A nanobody against a Bacillales phospholipase

The starting design is a nanobody (VHH) of 122 residues that sits against a phospholipase from Bacillales, mainly through its CDR2 and CDR3 loops. All structures and binding outcomes described here are computed, not measured.

Target sequence: MATSEERGLPSCIFPGYKYCGPNCSGPGAPTNSVDNCCRKHDHCLERGGSPCKCDTNFINCLRSKMDPHTLMGRQAALMYGFMKMRIMRTCGGSNSSQNEKRRFW

Starting nanobody: QVQLQESGGGLVQAGGSLRLSCTTSGFTSSIGLLSWFRQAPGEEREFVGAIFPSFNYPYYADSVKGRFTISRDNAKNTFYLQMNSLKTEDTAVYYCAALQDPVRSSSGGYYWGQGTQVTVSS

The two are predicted to dock like this:
Amino acid sequence: MATSEERGLPSCIFPGYKYCGPNCSGPGAPTNSVDNCCRKHDHCLERGGSPCKCDTNFINCLRSKMDPHTLMGRQAALMYGFMKMRIMRTCGGSNSSQNEKRRFW
Amino acid sequence: QVQLQESGGGLVQAGGSLRLSCTTSGFTSSIGLLSWFRQAPGEEREFVGAIFPSFNYPYYADSVKGRFTISRDNAKNTFYLQMNSLKTEDTAVYYCAALQDPVRSSSGGYYWGQGTQVTVSS
């Protein structure tokens, strides 16, 4: 089993981005405003912010940048969709306990 | 342990089609992002496309958009890369790779498969 660090490949989830994804933390200016949302999220966690608060701020940052007509806007929509699913789990989201009961029969 | 295994590579003529498979096992939690990469001889490894499995939403590099499609089987342990209208420049070793958390910088990196060769002849 090889880790991504062993191969030197970038771990950013979108080509050209600098702050979105594991082991994806710069250096330099963010590539675009969606990448800057990722940088702010990294910073929130580094300063000891709660995962729920940091994730909520990230979702709010992404919401205004979603746009089906641009590459950046579609990338924002993808991360927004993923984060909406995660925040349900990390912030004590609404339906997780019912689903867990059904899974753990 | 976590394993990814690609299959379905081979030799195909330009304009043809090929479907690659990536079988996943050993994950203790759901996969957050499943990606395909490729590497031609003497080139850096290149992003091809990825899928967010939890909401079945794929995205692609510009060079393959409209020609390649990523999907997942009903059992959710196999991912596919359908490659249509193949060109000689698509010749490469294709790798699948998985992230459990594509957002957190501290979550570690990709788990990689071994790769499968795709050769497109003119």

Residues are numbered sequentially along each chain, not by an antibody scheme. In the binder's CDR2, F52, F55, Y57 and Y59 cover a largely hydrophobic patch formed by target I13, F14, L78, G81 and F82. From CDR3, P102 and V103 also meet target F82, while binder D101 pairs with target R86. The framework rests against target L9 and P15. Binder R45, K65 and R104 each lie near a like charge, at target R7, R74 and R86 respectively. Each step makes one or two swaps in the parent sequence, meaning the best design so far.

Step 1. L99Y replaces a CDR3 leucine that rests against target P22. By the model's reckoning, the variant is a far weaker binder than the parent sequence, and the swap is dropped. No reliable placement emerges, so the tyrosine's contacts are unknown. Its longer, rigid side chain may not fit the space beside the target's proline.

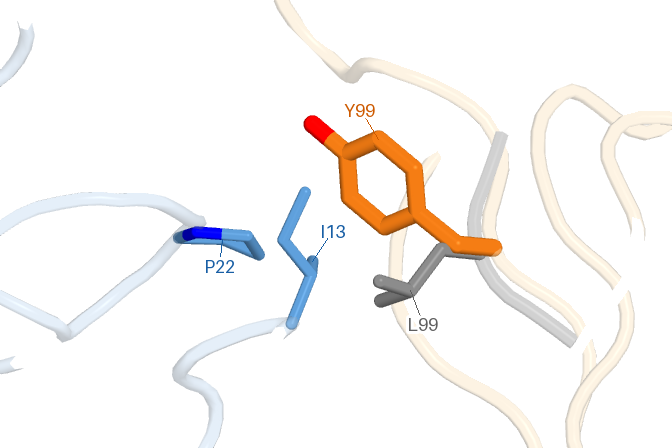
L99Y is laid onto the parent's pose near target I13 and P22, with the old side chain gray, the new one orange and target residues blue. These views use one predicted model apiece and draw its polar contacts as dashes; the text follows the consensus of the predictions, so the two can differ.

Step 2. F52P and Y57R change two CDR2 aromatics, the first touching target L78 and F82 and the second touching target L78. Predicted recognition of the target is much poorer, and neither swap is kept. The model cannot place this variant with confidence. Taking two rings off a hydrophobic patch is a plausible cause, although the proline could also distort the loop, and the two swaps cannot be judged separately.

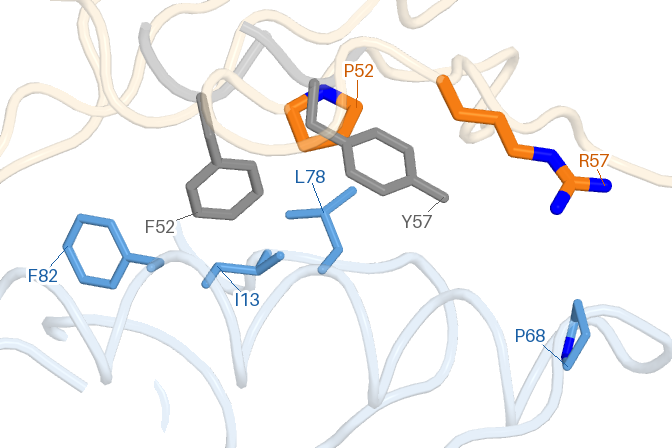
F52P and Y57R are shown with target I13, P68, L78 and F82.

Step 3. V103H and Y110T both fall in CDR3. The valine nestles among target F58, F82 and M83, whereas the tyrosine only grazes target A2, T3 and S4. The variant is likely to bind far less avidly than the parent sequence, which stands. Its binding geometry is uncertain. A larger, more polar histidine may suit the valine's greasy surroundings poorly, but the loss of the tyrosine could matter as well.

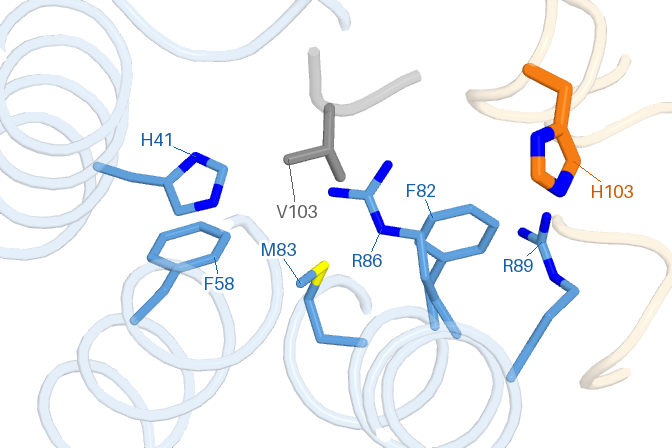
V103H is laid onto the parent's pose among target H41, F58, F82, M83, R86 and R89.

Step 4. L99W and P102V alter the CDR3 leucine on target P22 and the CDR3 proline on target I13 and F82. The modelled grip on the target loosens sharply, and both swaps are discarded. There is no dependable structure to inspect. Tryptophan may crowd the site, as suggested for tyrosine in step 1, while removing the proline may relax a useful bend in the loop.

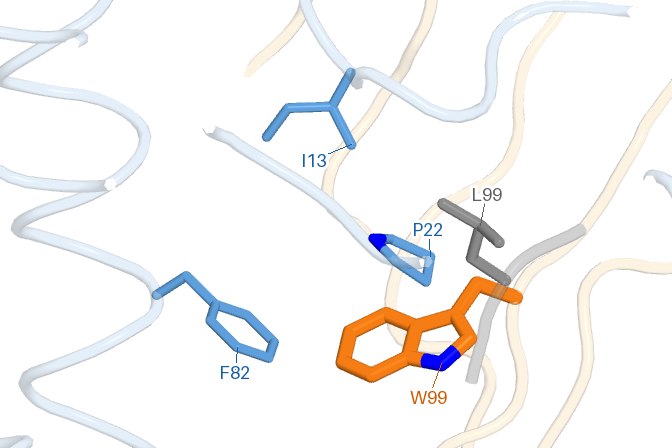
L99W is laid onto the parent's pose beside target I13, P22 and F82.

Step 5. Y59S in CDR2 comes with G109T in CDR3. The tyrosine hydrogen-bonds to the backbone of target I13 and lies against target F14 and L78, and the glycine just brushes target N23. The computed interaction loses much of its strength, so the parent sequence stays. The variant finds no convincing position. Serine retains a hydroxyl but is probably too short to reach the same partner, though the threonine may share the blame.

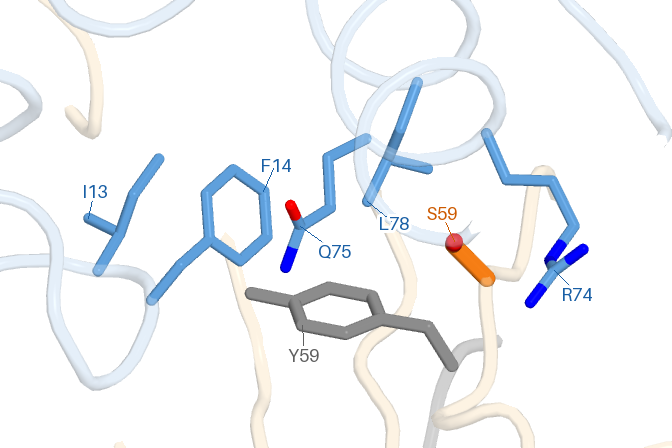
Y59S is shown with target I13, F14, R74, Q75 and L78.

Step 6. F52W enlarges the CDR2 ring that touches target L78 and F82, and G108E replaces a CDR3 glycine in faint contact with target P22. By the model's reckoning, the variant is a stronger binder than the parent sequence, and both swaps are carried forward. Binder W52 keeps the old contacts and also reaches target I13 and F14, while binder E108 has no lasting partner on the target. The broader indole plausibly helps by bridging the loop and helix sides of the hydrophobic patch, but neither swap is tested alone.

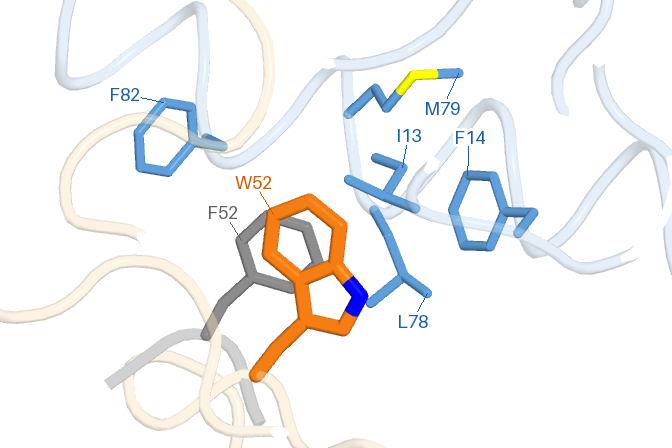
F52W is shown with target I13, F14, L78, M79 and F82.

Step 7. Y59M changes the CDR2 tyrosine, which in the new parent sequence still bonds to the backbone of target I13 and lies against target I13, F14 and P15. Recognition of the target is predicted to be much poorer, and the tyrosine stays. The methionine's contacts cannot be assigned reliably. This single swap suggests that hydrophobicity is not enough here, since methionine offers neither a flat ring nor a hydroxyl.

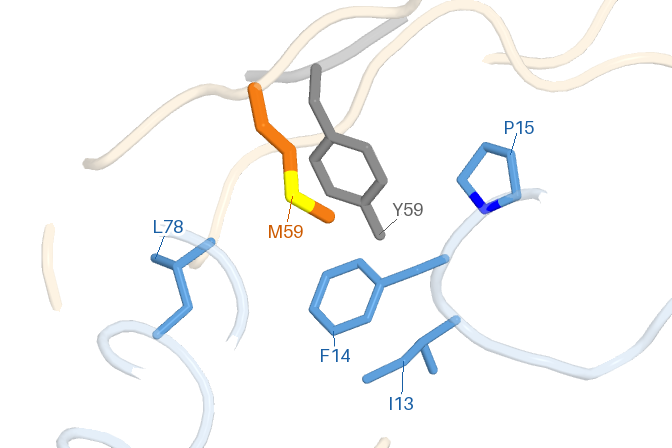
Y59M is shown with target I13, F14, P15 and L78.

Step 8. Y110G removes a CDR3 side chain that only skims target P10. The variant is likely to bind much less avidly than the parent sequence and is set aside. It has no well-defined placement, and so slight a contact does not explain the loss. The tyrosine may support the shape of CDR3, or glycine may leave the loop too flexible.

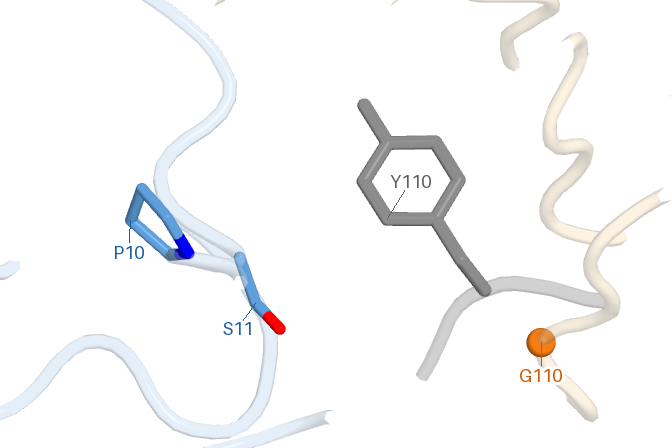
Y110G is laid onto the parent's pose near target P10 and S11.

Step 9. D101W replaces the CDR3 aspartate that forms a salt bridge with target R86. The predicted grip loosens greatly, and the swap is not kept. The nanobody adopts a different pose, with its new tryptophan against target M66, D67 and P68. Losing a small, charged residue probably undermines the original arrangement, and the contacts made elsewhere do not appear to compensate.

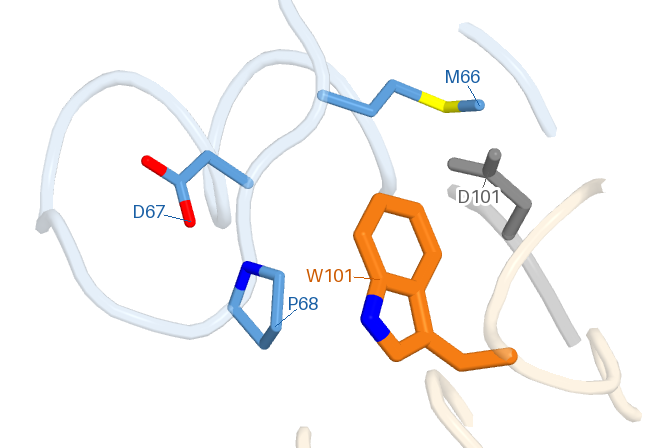
D101W is shown with target M66, D67 and P68, with the parent binder laid onto the variant's pose.

Step 10. Y57F takes the hydroxyl from the CDR2 ring on target L78. Alongside it, R104Q neutralizes a CDR3 arginine that, in the current parent sequence, lies along target L45 and forms a salt bridge with target D55. The modelled interaction loses a great deal of strength, and both swaps are dropped. No trustworthy pose results. Glutamine cannot maintain the charge pair, which is a likely cause, but a role for the missing hydroxyl is not excluded.

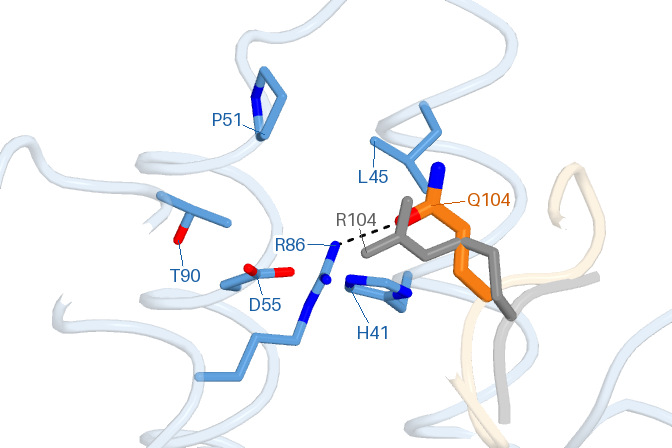
R104Q is shown with target H41, L45, P51, D55, R86 and T90.

Step 11. Y59R puts a positive charge in place of the CDR2 tyrosine that meets target I13, F14 and P15. By the model's reckoning, this is a far weaker binder than the parent sequence, which is retained. Where the arginine would settle is unclear. It can donate hydrogen bonds, but its flexible, charged side chain is probably a poor substitute for a ring on this nonpolar loop.

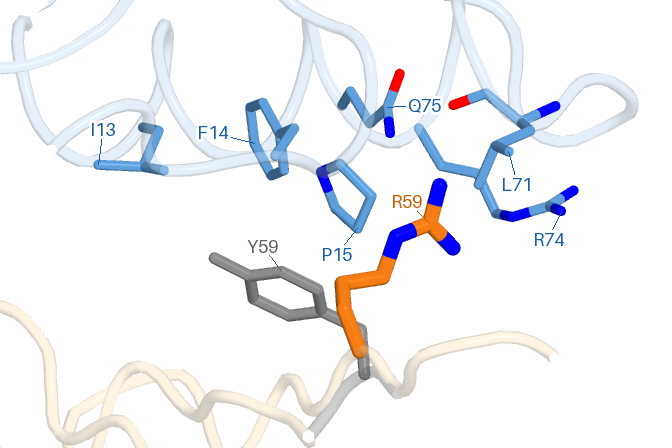
Y59R is laid onto the parent's pose with target I13, F14, P15, L71, R74 and Q75.

Step 12. Y57T shortens the CDR2 residue that leans on target L78. Computed recognition of the target is much poorer, so the swap is left behind. The model offers no firm arrangement for the complex. Threonine may fall short of the target's leucine, or its branching may disturb the loop. Unlike the paired swaps in steps 2 and 10, this one shows that binder position 57 matters to the prediction in its own right.

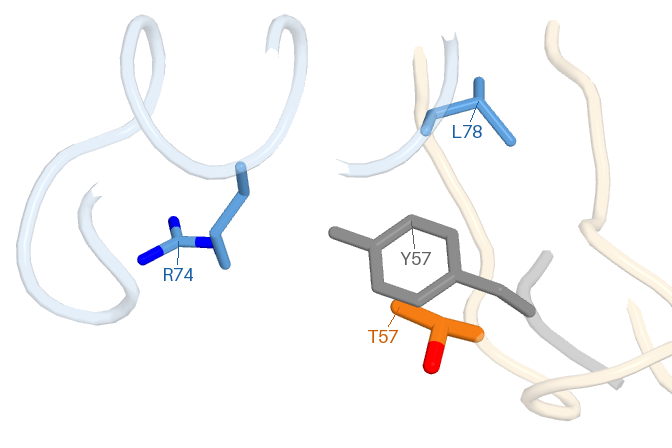
Y57T is shown with target R74 and L78.

Step 13. Y59R is combined with G109A. The CDR2 tyrosine engages target I13, F14 and P15, while the CDR3 glycine lightly touches target P22 and N23. The variant is likely to bind far less avidly than the parent sequence, and neither swap survives. Its position on the target is unresolved. Given step 11, the arginine is enough to account for the loss, and the alanine brings no evident rescue.

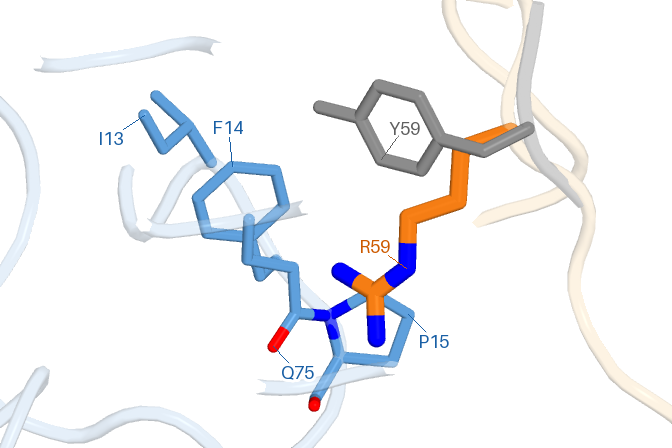
Y59R is laid onto the parent's pose beside target I13, F14, P15 and Q75.

Step 14. W52Y changes the CDR2 indole that spans target I13, F14, L78 and F82, and D101S changes the CDR3 partner of target R86. The expected grip loosens markedly, leaving the parent sequence in place. New contacts cannot be read with any confidence. Tyrosine may cover less of the patch while bringing a hydroxyl into it, and serine gives up the charge. Either could be responsible.

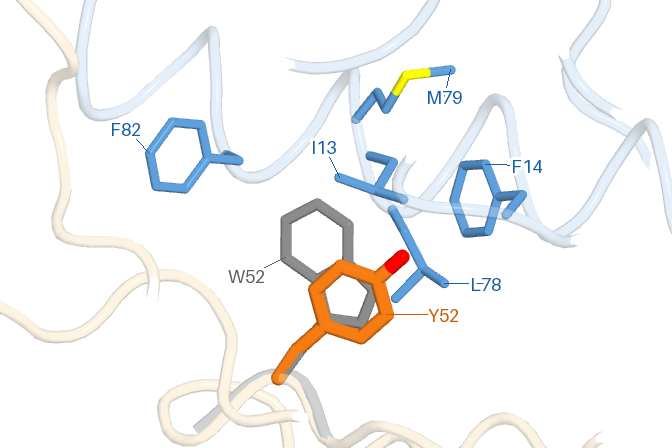
W52Y is laid onto the parent's pose among target I13, F14, L78, M79 and F82.

Step 15. Y59N puts a small amide where the CDR2 tyrosine bonds to the backbone of target I13 and covers target I13, F14 and P15. The predicted interaction loses much of its strength, and the swap is rejected. Again no secure pose appears. With serine, methionine, arginine and asparagine variants all faring badly, the site seems to need tyrosine's ring, its well-placed hydroxyl, or both.

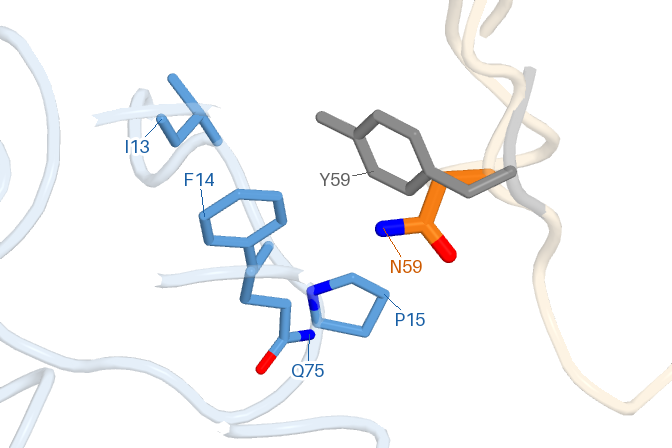
Y59N is laid onto the parent's pose near target I13, F14, P15 and Q75.

Step 16. D101V exchanges the CDR3 aspartate paired with target R86 for a nonpolar residue of similar size. By the model's reckoning, the variant is a much weaker binder than the parent sequence, and the aspartate remains. The pose changes, and the valine makes no consistent contact with the target. Since both valine and tryptophan displace the nanobody, lost charge or polarity is a better explanation than bulk alone.

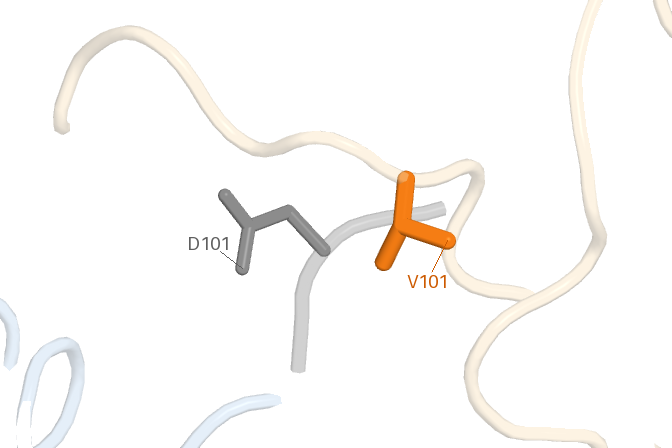
D101V is shown with the parent binder laid onto the variant's pose and no target residue near enough to draw.

Step 17. P58A replaces a CDR2 proline that sits between binder Y57 and Y59 and has no persistent contact with the target. Predicted recognition of the target is better, and the swap joins the parent sequence. The alanine makes no regular contact either, but in CDR3, D101 now lies against target F82 and V103 gains target M79. The effect appears to be indirect. Releasing the proline's backbone constraint may let the loops settle more closely onto the target.

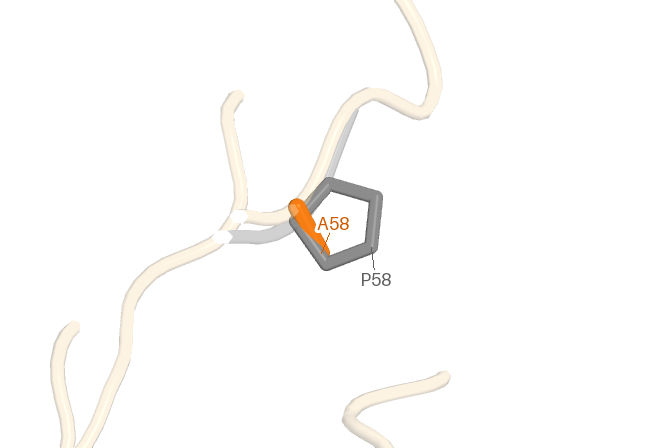
P58A is shown with no target residue close enough to draw.

Step 18. S105P replaces a CDR3 serine that now hydrogen-bonds to target D42. The variant is likely to bind about as well as the parent sequence, which is kept. The proline gives up the hydrogen bond and instead presses against target D42 and L45. The new packing may roughly offset the lost polar contact.

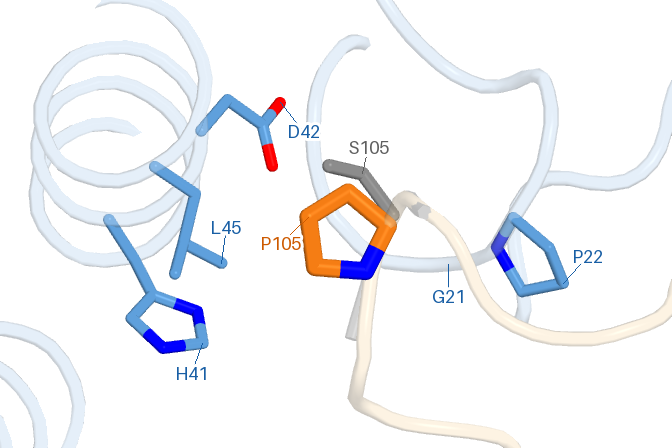
S105P is shown with target G21, P22, H41, D42 and L45.

The best design overall comes from step 17 and carries F52W, P58A and G108E. It is predicted to bind far better than the starting design, although confidence in its modelled interface is only moderate.

Final nanobody: QVQLQESGGGLVQAGGSLRLSCTTSGFTSSIGLLSWFRQAPGEEREFVGAIWPSFNYAYYADSVKGRFTISRDNAKNTFYLQMNSLKTEDTAVYYCAALQDPVRSSSEGYYWGQGTQVTVSS

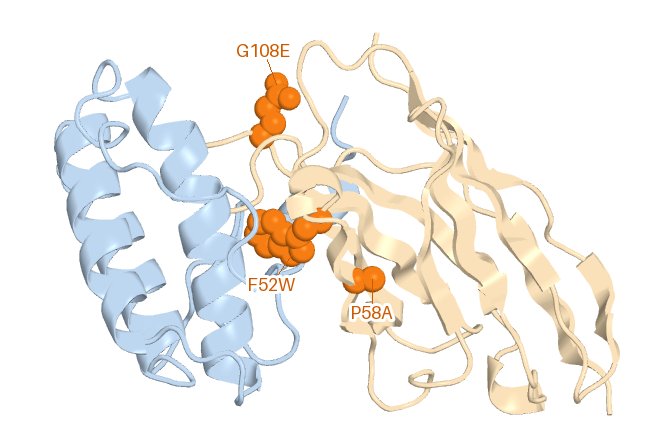
The whole final complex is shown with the target pale blue, the binder pale orange and the side chains from F52W, P58A and G108E as orange spheres.

The predictions favor a binder that covers the target's I13, F14 and P15 loop and the helical surface around L78 and F82 with aromatic side chains. In CDR2, that means tryptophan at 52, tyrosine at 57 against target L78, and tyrosine at 59 bonded to the backbone of target I13. Binder F55 extends the cover toward target M85 and F104, though it is never varied. Alanine is favored over proline at binder position 58, apparently for the sake of loop shape.

In CDR3, the favored design keeps modestly sized nonpolar residues: L99 on target P22, P102 on target I13 and F82, and V103 among target F58, M79, F82 and M83. It also keeps binder R104 paired with target D55. The evidence for binder positions 102, 103 and 104 comes only from double swaps. Aspartate is favored at binder 101, although its salt bridge to target R86 is not among the final contacts, so its role may go beyond that pairing. Binder Y110, which ends up against target S11, matters more than its light early contacts suggest. Binder position 105 accepts serine or proline, and the contribution of binder E108 is unknown.

The predictions weigh against stripping rings from the CDR2 face, putting large aromatics at binder 99, making binder 101 hydrophobic, or cutting binder 110 back to glycine.